# Editing a minibinder against an AbiEii/AbiGii family toxin

The surface covered by the binder ran from a group of helices, rich in charged and aromatic side chains, across several loops to a patch of strands. It belonged to a bacterial nucleotidyl transferase of the AbiEii/AbiGii toxin family. The 63-residue binder laid its first helix along this surface, with its second helix adding further contacts.

Target sequence: MELLKQHEQFEMHVLSDLQSARLLEKLIFGGDTMLRLCHELNRYSVDLDFYLKKRQDEKIITERLENVFDPSYQIRDFQKKRNTILLEISTMQFPRKLKLEINTNYQYSEVEQSIAWSQYSNIQVMVSTISLPKMMELKINALLDRKEIRDAFDLEFMIRRGIQFDYPIETIHELRKVIAAFKQNDYKVKLGSIISTEDRRYYNENKFKFLIQHLNYIESKK

Starting binder sequence: DFQRESYRHFRRSQLRRLRLYLQAIQRLLRRAKRSGSPDSKRIQALLRKLIRETRARIRALER

Predicted complex (target, then binder):
């Protein structure tokens, strides 16, 4: 947990550096760390995921990213792929490296404004984000595709947060199947390593009972 | 009762985080009021909106 708290400080430093460099204003913050830093997701998340606001800024972003972090950080990897910029950085101040990913194939027209913050940092950063309803769509697709327990945790979180689940019965059936397949190692190790001790007890004991009951309720209304 | 225990679990986690967040955005609003920057009114409007929303979320969880 101490390493994850330090890593969250690192995430906030990098967001601040991107803001100071006037690059953050060209980006839309998304992914798990956006849920964590902007919407009080109660688990740790370790990568920074963005979408490019305007495709015309792709060249400027690609050219300037390296200079934003050099020499303050060590650039461990930098790749420009067809639809993605990948950057991995490190610094002596923080024990783990940080991965940034920018989707350059922009398709989102609606963005929200929020504050990225952490209880472990004195930094707060104003950011453009994708919306919570859109995040739910992306999480459902990811959960069905890669079958990772943290995606089920995030879906349950968004439902508890009051985001409407309005998806077909077929999706409900697929979700229940994926959730039922999680094993003890998924709960104890994969999820347990990124949540609090209190939450570990809850999920070891109850699994995703709340999420399953909600899905059953939605199905009964169809 | 599971429904009651499930809300207590979520409530406890969220209240702690939301109270800290509220303090942080209130400090940001005070800073923005002193700034005088061209964007100051837009930033203040966003922060006031976030404060109202956060207070409402805290009240809903405290009931």
């Amino acid at each position: 947990m101490e390493l994850l708290k330090q890593h969250e400080q690192f995430e906030m430093h990098v967001l601040s550096d991107l803001q100071s460099a006037r690059l953050l204003e060209k980006l839309i913050f998304g992914g798990d760390t956006m849920l964590r830093l902007c919407h009080e997701l109660n688990r740790y998340s370790v990568d920074l995921d963005f979408y490019l606001k305007k495709r015309q800024d792709e060249k400027i972003i690609t050219e300037r990213l390296e200079n934003v972090f050099d020499p303050s950080y060590q650039i461990r990897d930098f790749q420009k792929k067809r639809n993605t910029i990948l950057l991995e950085i490190s610094t002596m101040q923080f024990p783990r490296k940080l991965k940034l990913e920018i989707n350059t194939n922009y398709q989102y027209s609606e963005v929200e404004q929020s504050i990225a913050w952490s209880q472990y940092s004195n930094i707060q950063v104003m950011v453009s984000t994708i919306s919570l309803p859109k995040m739910m769509e992306l999480k459902i697709n990811a959960l069905l595709d890669r079958k990772e327990i943290r995606d089920a945790f995030d879906l349950e979180f968004m439902i508890r947060r009051g985001i409407q689940f309005d998806y077909p019965i077929e999706t409900i059936h697929e979700l229940r199947k994926v959730i039922a397949a999680f094993k003890q190692n998924d709960y104890k190790v994969k999820l347990g390593s990124i949540i609090s001790t209190e939450d570990r007890r809850y999920y070891n004991e109850n699994k995703f009972k709340f999420l399953i009951q909600h899905l059953n309720y939605i199905e009964s209304k169809k | 009762d599971f429904q009651r225990e499930s809300y207590r679990h979520f409530r406890r986690s969220q209240l702690r985080r939301l109270r800290l967040y509220l303090q942080a955005i209130q400090r940001l609003l005070r800073r923005a009021k002193r700034s005088g920057s061209p964007d100051s009114k837009r930033i203040q409007a966003l922060l006031r909106k976030l404060i109202r929303e956060t207070r409402a979320r805290i009240r809903a969880l405290e009931r």

All structures and binding effects described here were computed, and only experiments could confirm them. Each mutant was made from, and compared with, the best design so far, called the running best.

## Y21A

The binder's Tyr21, in the first helix, lay against target Ile115 and Trp117. Engineered into the starting design, Y21A was predicted to tighten binding, and the mutant became the running best.

Alanine retained the Trp117 contact, while binder Ala24 also reached Trp117 and binder Arg31 formed a hydrogen bond with target Gln124. Removing the rigid ring may have let the helix settle closer.

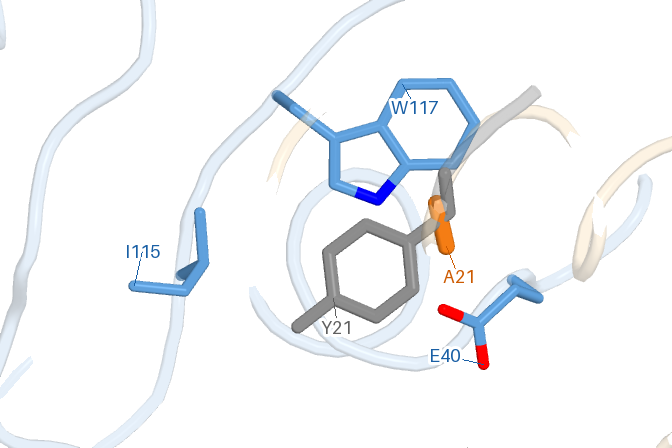
Y21A near target Glu40, Ile115 and Trp117, with the old side chain gray, the new one orange and target residues blue. Only one of the repeated predictions is pictured each time, with dashes for its possible hydrogen bonds; a bond that most other predictions lack is treated as absent in the text.

## F2T

Near the binder's N-terminus, Phe2 nestled among target Asn206, Lys209, Phe210 and Gln213. The computed effect of F2T on binding was negative, and the edit was dropped.

Threonine only grazed Asn206 and Lys209. A short, polar side chain probably could not replace the ring's broad nonpolar face, despite new contacts farther along the helix.

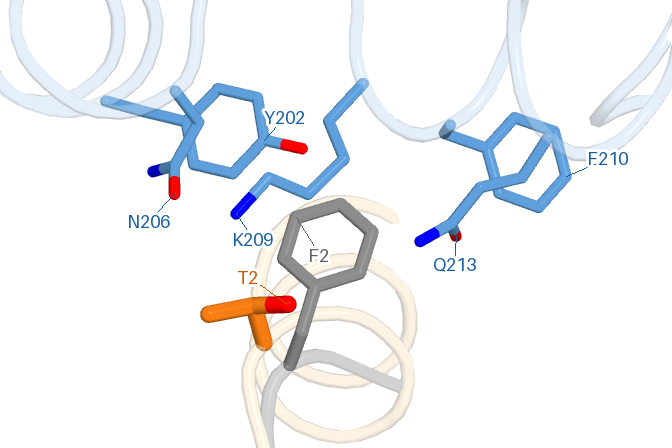
F2T beside target Asn206, Lys209, Phe210 and Gln213.

## Q14N

Binder Gln14, in the first helix, made a hydrogen bond to the backbone of Glu40 in a target loop. Following Q14N, the binder was predicted to bind more weakly, so glutamine stayed.

Asparagine merely brushed target Glu40 and Phe157, and binder Arg16 lost its hydrogen bond to target Gln119. The same amide, held one methylene shorter, apparently could not reach the backbone.

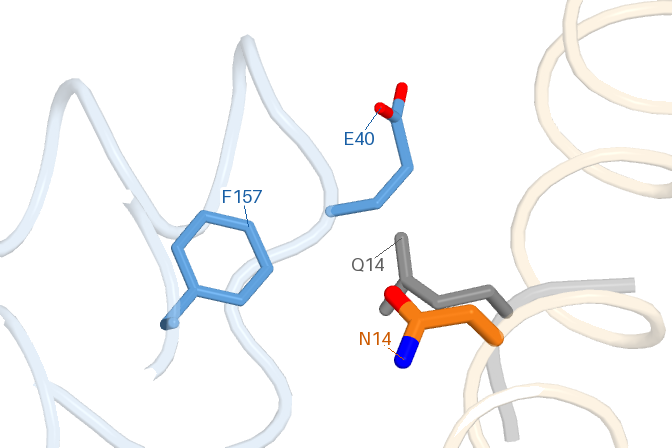
Q14N beside target Glu40 and Phe157.

## E5R

Glu5, early in the binder's first helix, sat near the similarly charged target Glu205. The E5R variant's modelled binding paralleled the running best, which stayed unchanged.

Arginine made only glancing contact with target Asn206 and formed no salt bridge. The original repulsion was probably mild, as is common between charges exposed to water.

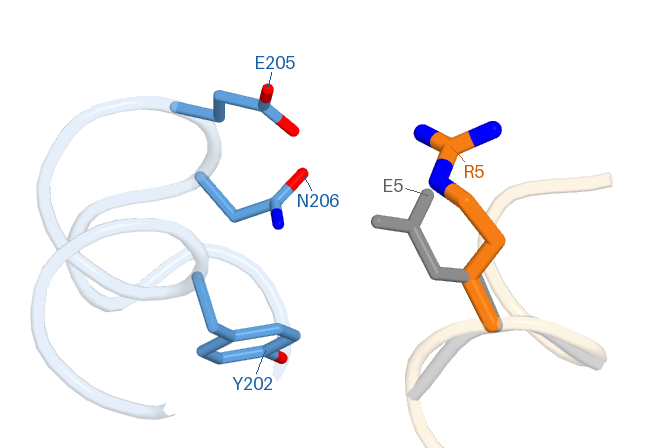
E5R near target Tyr202, Glu205 and Asn206.

## F2Q

This edit put glutamine in place of binder Phe2, whose ring touched target Asn206, Lys209, Phe210 and Gln213. Introduced into the running best, F2Q was predicted to loosen binding and was discarded.

Glutamine made a hydrogen bond to Lys209 but gave up the ring's packing. An exposed hydrogen bond competes with water, so it was probably poor compensation.

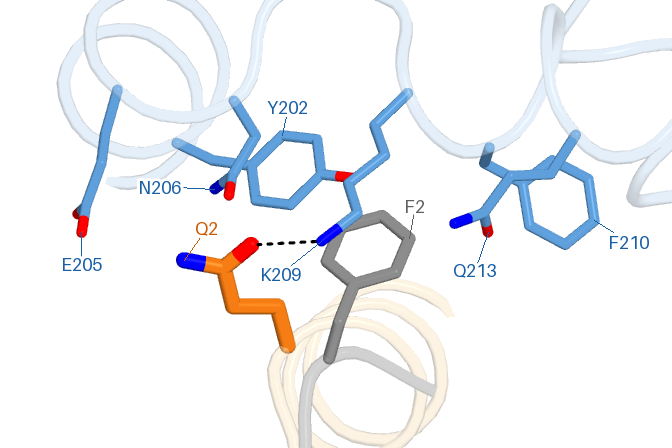
F2Q beside target Asn206, Lys209, Phe210 and Gln213.

## Y7W

Binder Tyr7, in the first helix, had no lasting contact with the target. The predicted effect of Y7W on binding was positive, and this mutant became the running best.

Tryptophan rested against target Arg160 and Phe210, and binder His9 gained contact with target Glu198. The larger indole ring, a good partner for both arginine and aromatic side chains, seemed to span a gap that tyrosine had left open.

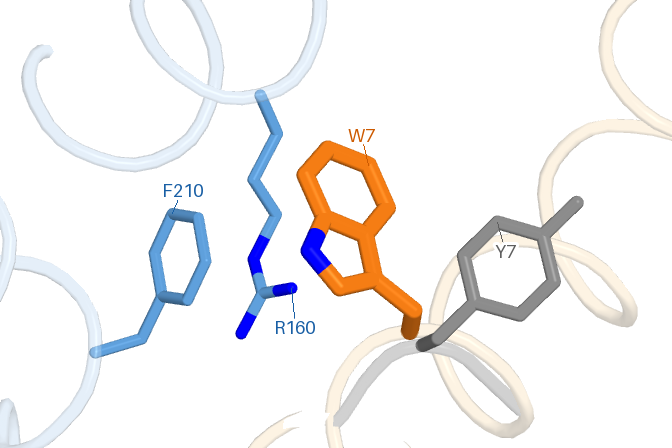
Y7W beside target Arg160 and Phe210.

## R17E + R31E + L46M + R57W

In the binder's first helix, Arg17 touched target Glu40 and Asn42 near Arg36, and Arg31 hydrogen-bonded to Gln124. In its second, Leu46 touched target Gln113 and Met126, while Arg57 lay against Arg161 and formed a salt bridge with Glu40. Following these edits, the binder was predicted to bind far more weakly, and none was kept.

The mutant could not be placed reliably on the target, so its contacts were unknown. Losing two arginines around Glu40 while adding a negative charge there was a plausible cause, but no edit was tested alone.

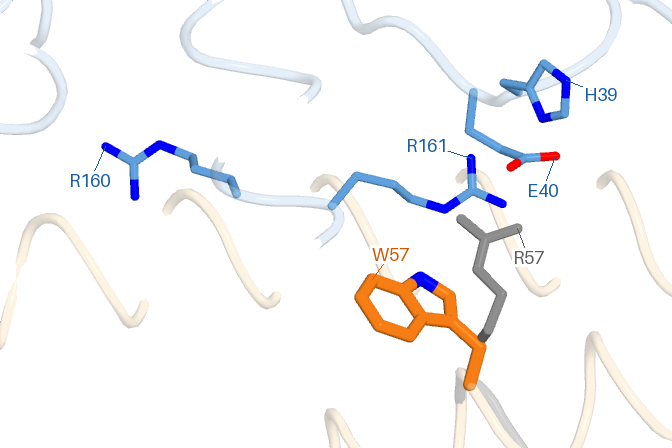
R57W near target His39, Glu40, Arg160 and Arg161, with the mutant laid onto the earlier design's pose.

## F10Y + S13I + R16K + L28F

Along the binder's first helix, Phe10 touched target Phe157 and Arg160, Ser13 grazed Asn42, Arg16 hydrogen-bonded to Gln119, and Leu28 touched Ile115 and Gln124. This variant's predicted binding outperformed the running best, and all four edits were carried forward.

Tyr10 kept only Arg160, but Ile13 lay against target Asn42 and Glu198, and Lys16 formed a salt bridge with Glu198. Phe28 extended its reach to target Val125 and Met126. Binder Arg17 also gained hydrogen bonds to target Gln119 and the Glu40 backbone. Fuller packing and the added charge pair probably helped, although their shares could not be separated.

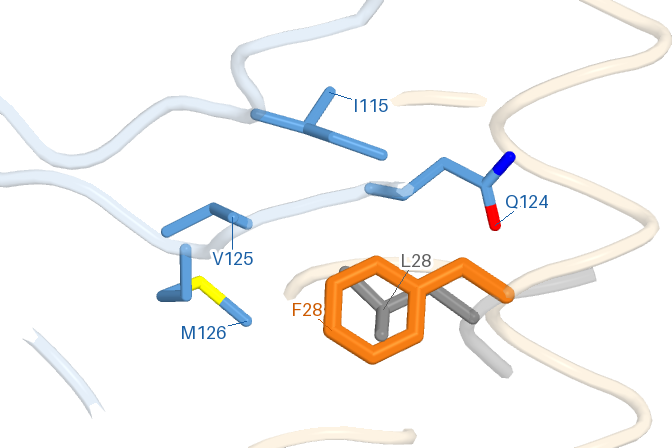
L28F beside target Ile115, Gln124, Val125 and Met126.

## F2P

Proline replaced binder Phe2, which still occupied its site among target Asn206, Lys209, Phe210 and Gln213. Built into the running best, F2P loosened modelled binding and was set aside.

Proline touched only Lys209. Binder Gln3 also lost contact with target Phe210, and binder Trp7 with target Arg160. Although nonpolar, proline was probably too compact to cover the site, and it may have shifted the start of the helix.

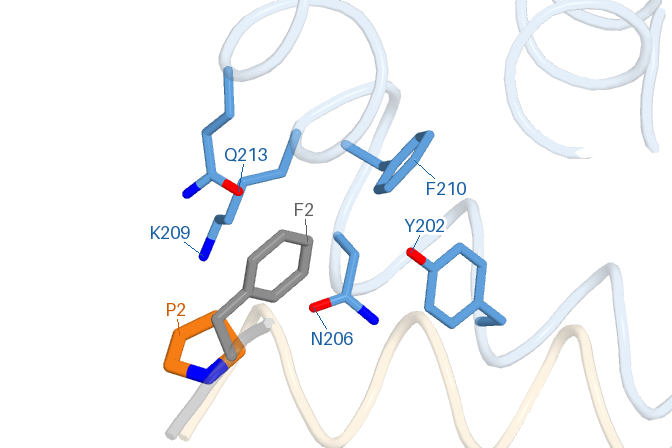
F2P beside target Asn206, Lys209, Phe210 and Gln213.

## Q3M + W7H + I13T + F28L

Binder Gln3 touched target Phe210 and hydrogen-bonded to Gln213. Farther along the helix, Trp7 met target Arg160 and Phe210, Ile13 met Asn42 and Glu198, and Phe28 covered Ile115, Gln124, Val125 and Met126. The computed effect of these edits on binding was negative, so they were dropped.

Met3 lacked the hydrogen bond, His7 made no persistent contact, Thr13 lost Glu198, and Leu28 lost Val125 and Met126. Every edit thinned the interface, and the cost may have been shared among them.

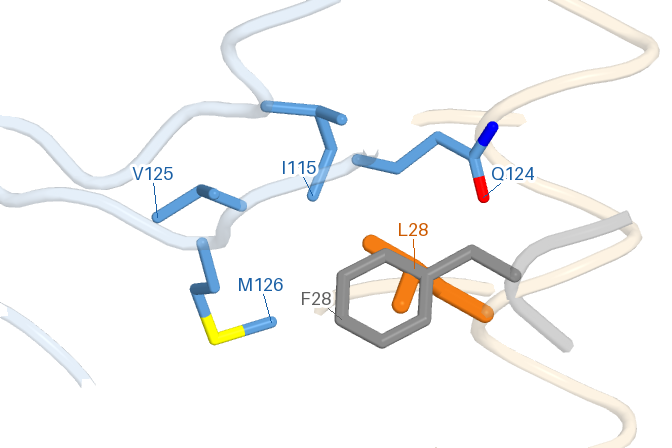
F28L beside target Ile115, Gln124, Val125 and Met126.

## F2E + Q3L + R12K + R57Q

Binder Phe2 and Gln3 lay on the target helix bearing Phe210 and Gln213, while binder Arg12 and Arg57 formed salt bridges with target Glu198 and Glu40, respectively. Following these edits, the binder was expected to bind far more weakly, and the running best stood.

Glu2 scarcely reached target Lys209 and Gln213, and Leu3 touched Gln213 without a hydrogen bond. Lys12 preserved its salt bridge, whereas Gln57 traded its own for a hydrogen bond to target Arg161. Losing Phe2 likely contributed, given the single edits there, with the other losses perhaps compounding it.

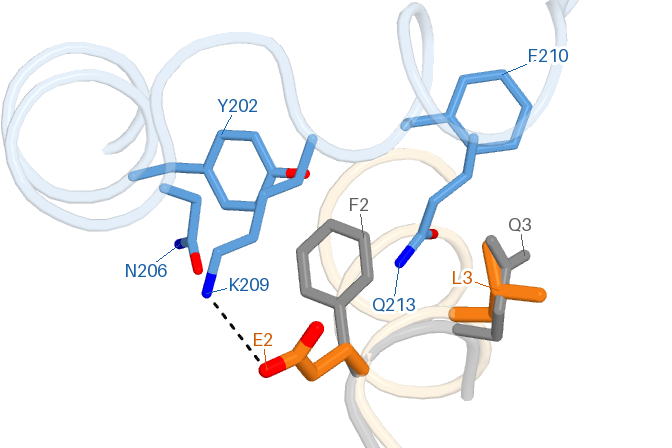
F2E + Q3L near target Asn206, Lys209, Phe210 and Gln213.

## F2K + Q3F + R12F + L20F

Binder Phe2 and Gln3 both contacted target Phe210 and Gln213, Arg12 paired with Glu198, and Leu20 rested on Trp117 and Gln119. This variant's predicted binding underperformed the running best by a wide margin, and it was discarded.

Lys2 placed a positive charge beside target Lys209, Phe3 lost the Gln213 hydrogen bond, and Phe12 could form no salt bridge. Phe20 kept leucine's partners. Rings added elsewhere evidently did not make up for the lost packing and polar contacts.

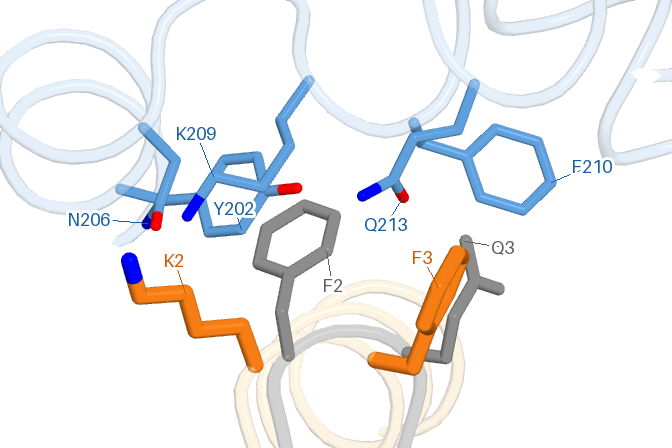
F2K + Q3F near target Asn206, Lys209, Phe210 and Gln213.

## S35E

Ser35, in the loop between the binder's helices, had no regular partner on the target. Engineered into the running best, S35E was predicted to preserve binding, and it was not adopted.

Glutamate likewise stayed clear of the target, so its charge presumably had little to act on.

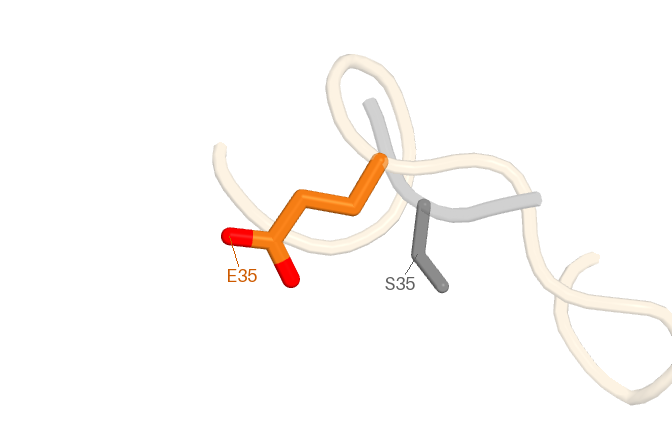
S35E, with no target residue close enough to be drawn.

## L46F

Leu46, in the binder's second helix, touched Gln113 and Met126 on the target's strands. The modelled effect of L46F on binding was neutral, and leucine was retained.

Phenylalanine additionally reached target Ser114, but binder Phe28, Leu47 and Leu50 lost contact with target Val125, Met126 and Ser114, respectively. The ring appeared to gain ground at its neighbors' expense.

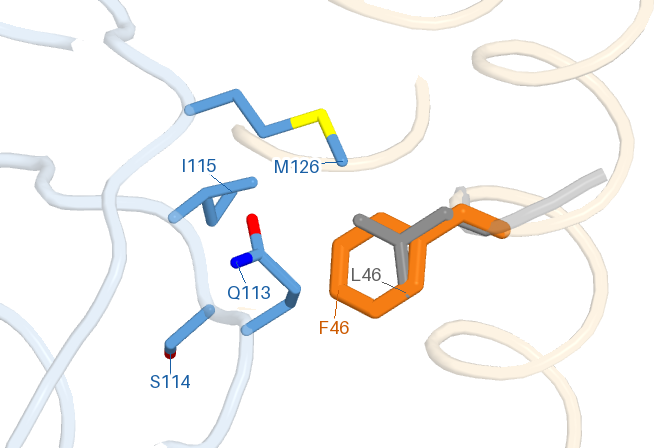
L46F beside target Gln113, Ser114, Ile115 and Met126.

## W7F + L20V + A21K + L46T

Binder Trp7 touched target Arg160 and Phe210, Leu20 touched Trp117 and Gln119, Ala21 touched Glu40 and Trp117, and Leu46 touched Gln113 and Met126. Following these edits, the binder was predicted to bind about as strongly as before, and the running best was kept.

Phe7 lost steady contact, Val20 kept only Trp117, and Thr46 kept only Met126. Lys21, however, added a salt bridge with target Glu40 and a hydrogen bond to the backbone of target Cys38. These gains may have offset the losses, suggesting that position 21 could accommodate a long side chain if it was flexible.

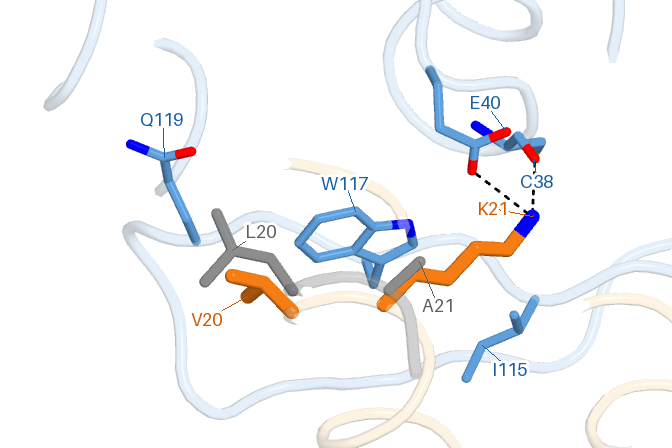
A21K + L20V near target Cys38, Glu40, Trp117 and Gln119.

## I13Y + R17M + F28I + L50V

Binder Ile13 touched target Asn42 and Glu198, and Arg17 hydrogen-bonded to Gln119 and the Glu40 backbone. Binder Phe28 covered target Ile115, Gln124, Val125 and Met126, while Leu50 touched Ser114. This variant's computed binding underperformed the running best, so the edits were dropped.

Tyr13 gained a hydrogen bond to target Arg36 but lost Glu198. Met17 lay against Glu40, Trp117 and Gln119 without arginine's hydrogen bonds, Ile28 lost Val125 and Met126, and Val50 fell out of contact. Binder Ser6 also lost hydrogen bonds with target Arg160 and Tyr202, though its backbone gained one to Arg160. Together, the losses probably outweighed the gains.

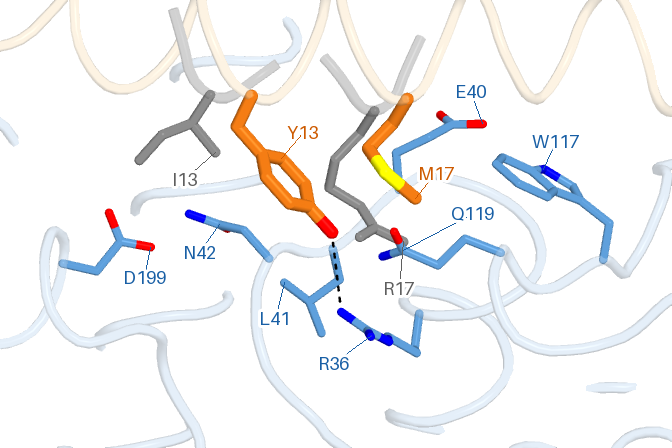
R17M + I13Y near target Arg36, Glu40, Asn42, Trp117 and Gln119.

## K41P

Lys41, early in the binder's second helix, had no sustained contact with the target. Introduced into the running best, K41P was predicted to preserve binding and was not carried forward.

Proline also lay away from the interface. It often disrupts helices, but may have been tolerated this close to the start of one.

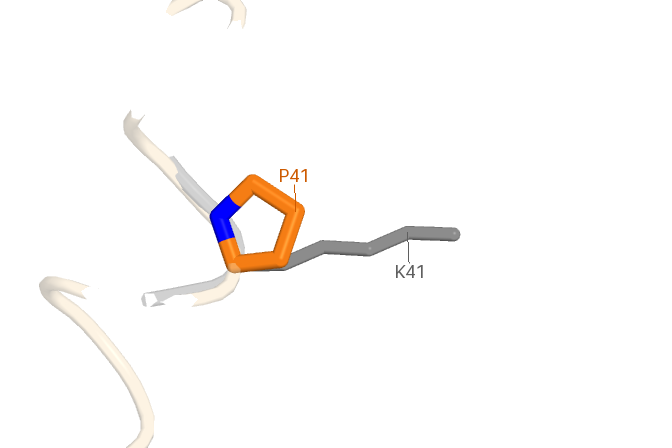
K41P, with no target residue close enough to be drawn.

## The final design

The best design overall combined Y7W + F10Y + S13I + R16K + Y21A + L28F. It was predicted to bind far better than the starting design, and its interface was modelled with confidence.

Final binder sequence: DFQRESWRHYRRIQLKRLRLALQAIQRFLRRAKRSGSPDSKRIQALLRKLIRETRARIRALER

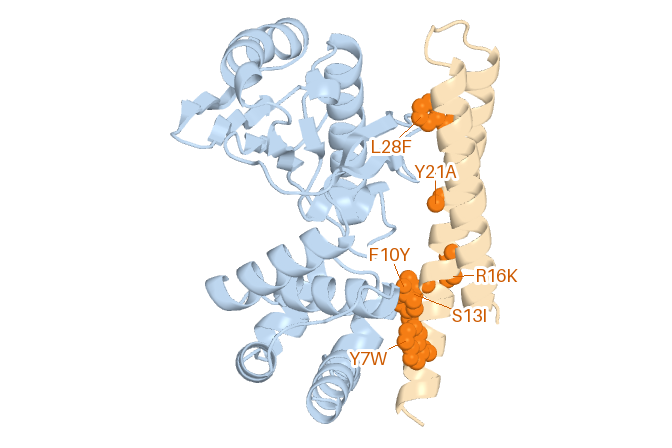
The final complex, with the target pale blue, the binder pale orange and side chains that differ from the start shown as orange spheres.

## What this target wants from a binder

On the target's helices, the predictions favored large aromatic side chains: binder Phe2 against target Asn206, Lys209, Phe210 and Gln213, and binder Trp7 reaching Arg160 and Phe210. Both preferences were supported by single edits.

In the middle of the interface, they favored polar side chains with enough reach, most clearly binder Gln14 at the target's Glu40 backbone. Edits made in groups also suggested keeping binder Arg17 and Arg57 near Glu40, positive charges at positions 12 and 16 facing target Glu198, and Ile13 between target Asn42 and Glu198.

Toward the strands, the predictions favored alanine over tyrosine at binder position 21, beside target Trp117. Binder Phe28 gave broad nonpolar cover over target Ile115, Val125 and Met126, although it was never tested alone.

The changes to avoid, by these predictions, were small, polar or charged replacements for binder Phe2, shortening Gln14, and probably stripping the arginines around target Glu40. Extra bulk at binder position 46 and the edits at peripheral positions 5, 35 and 41 offered no predicted gain.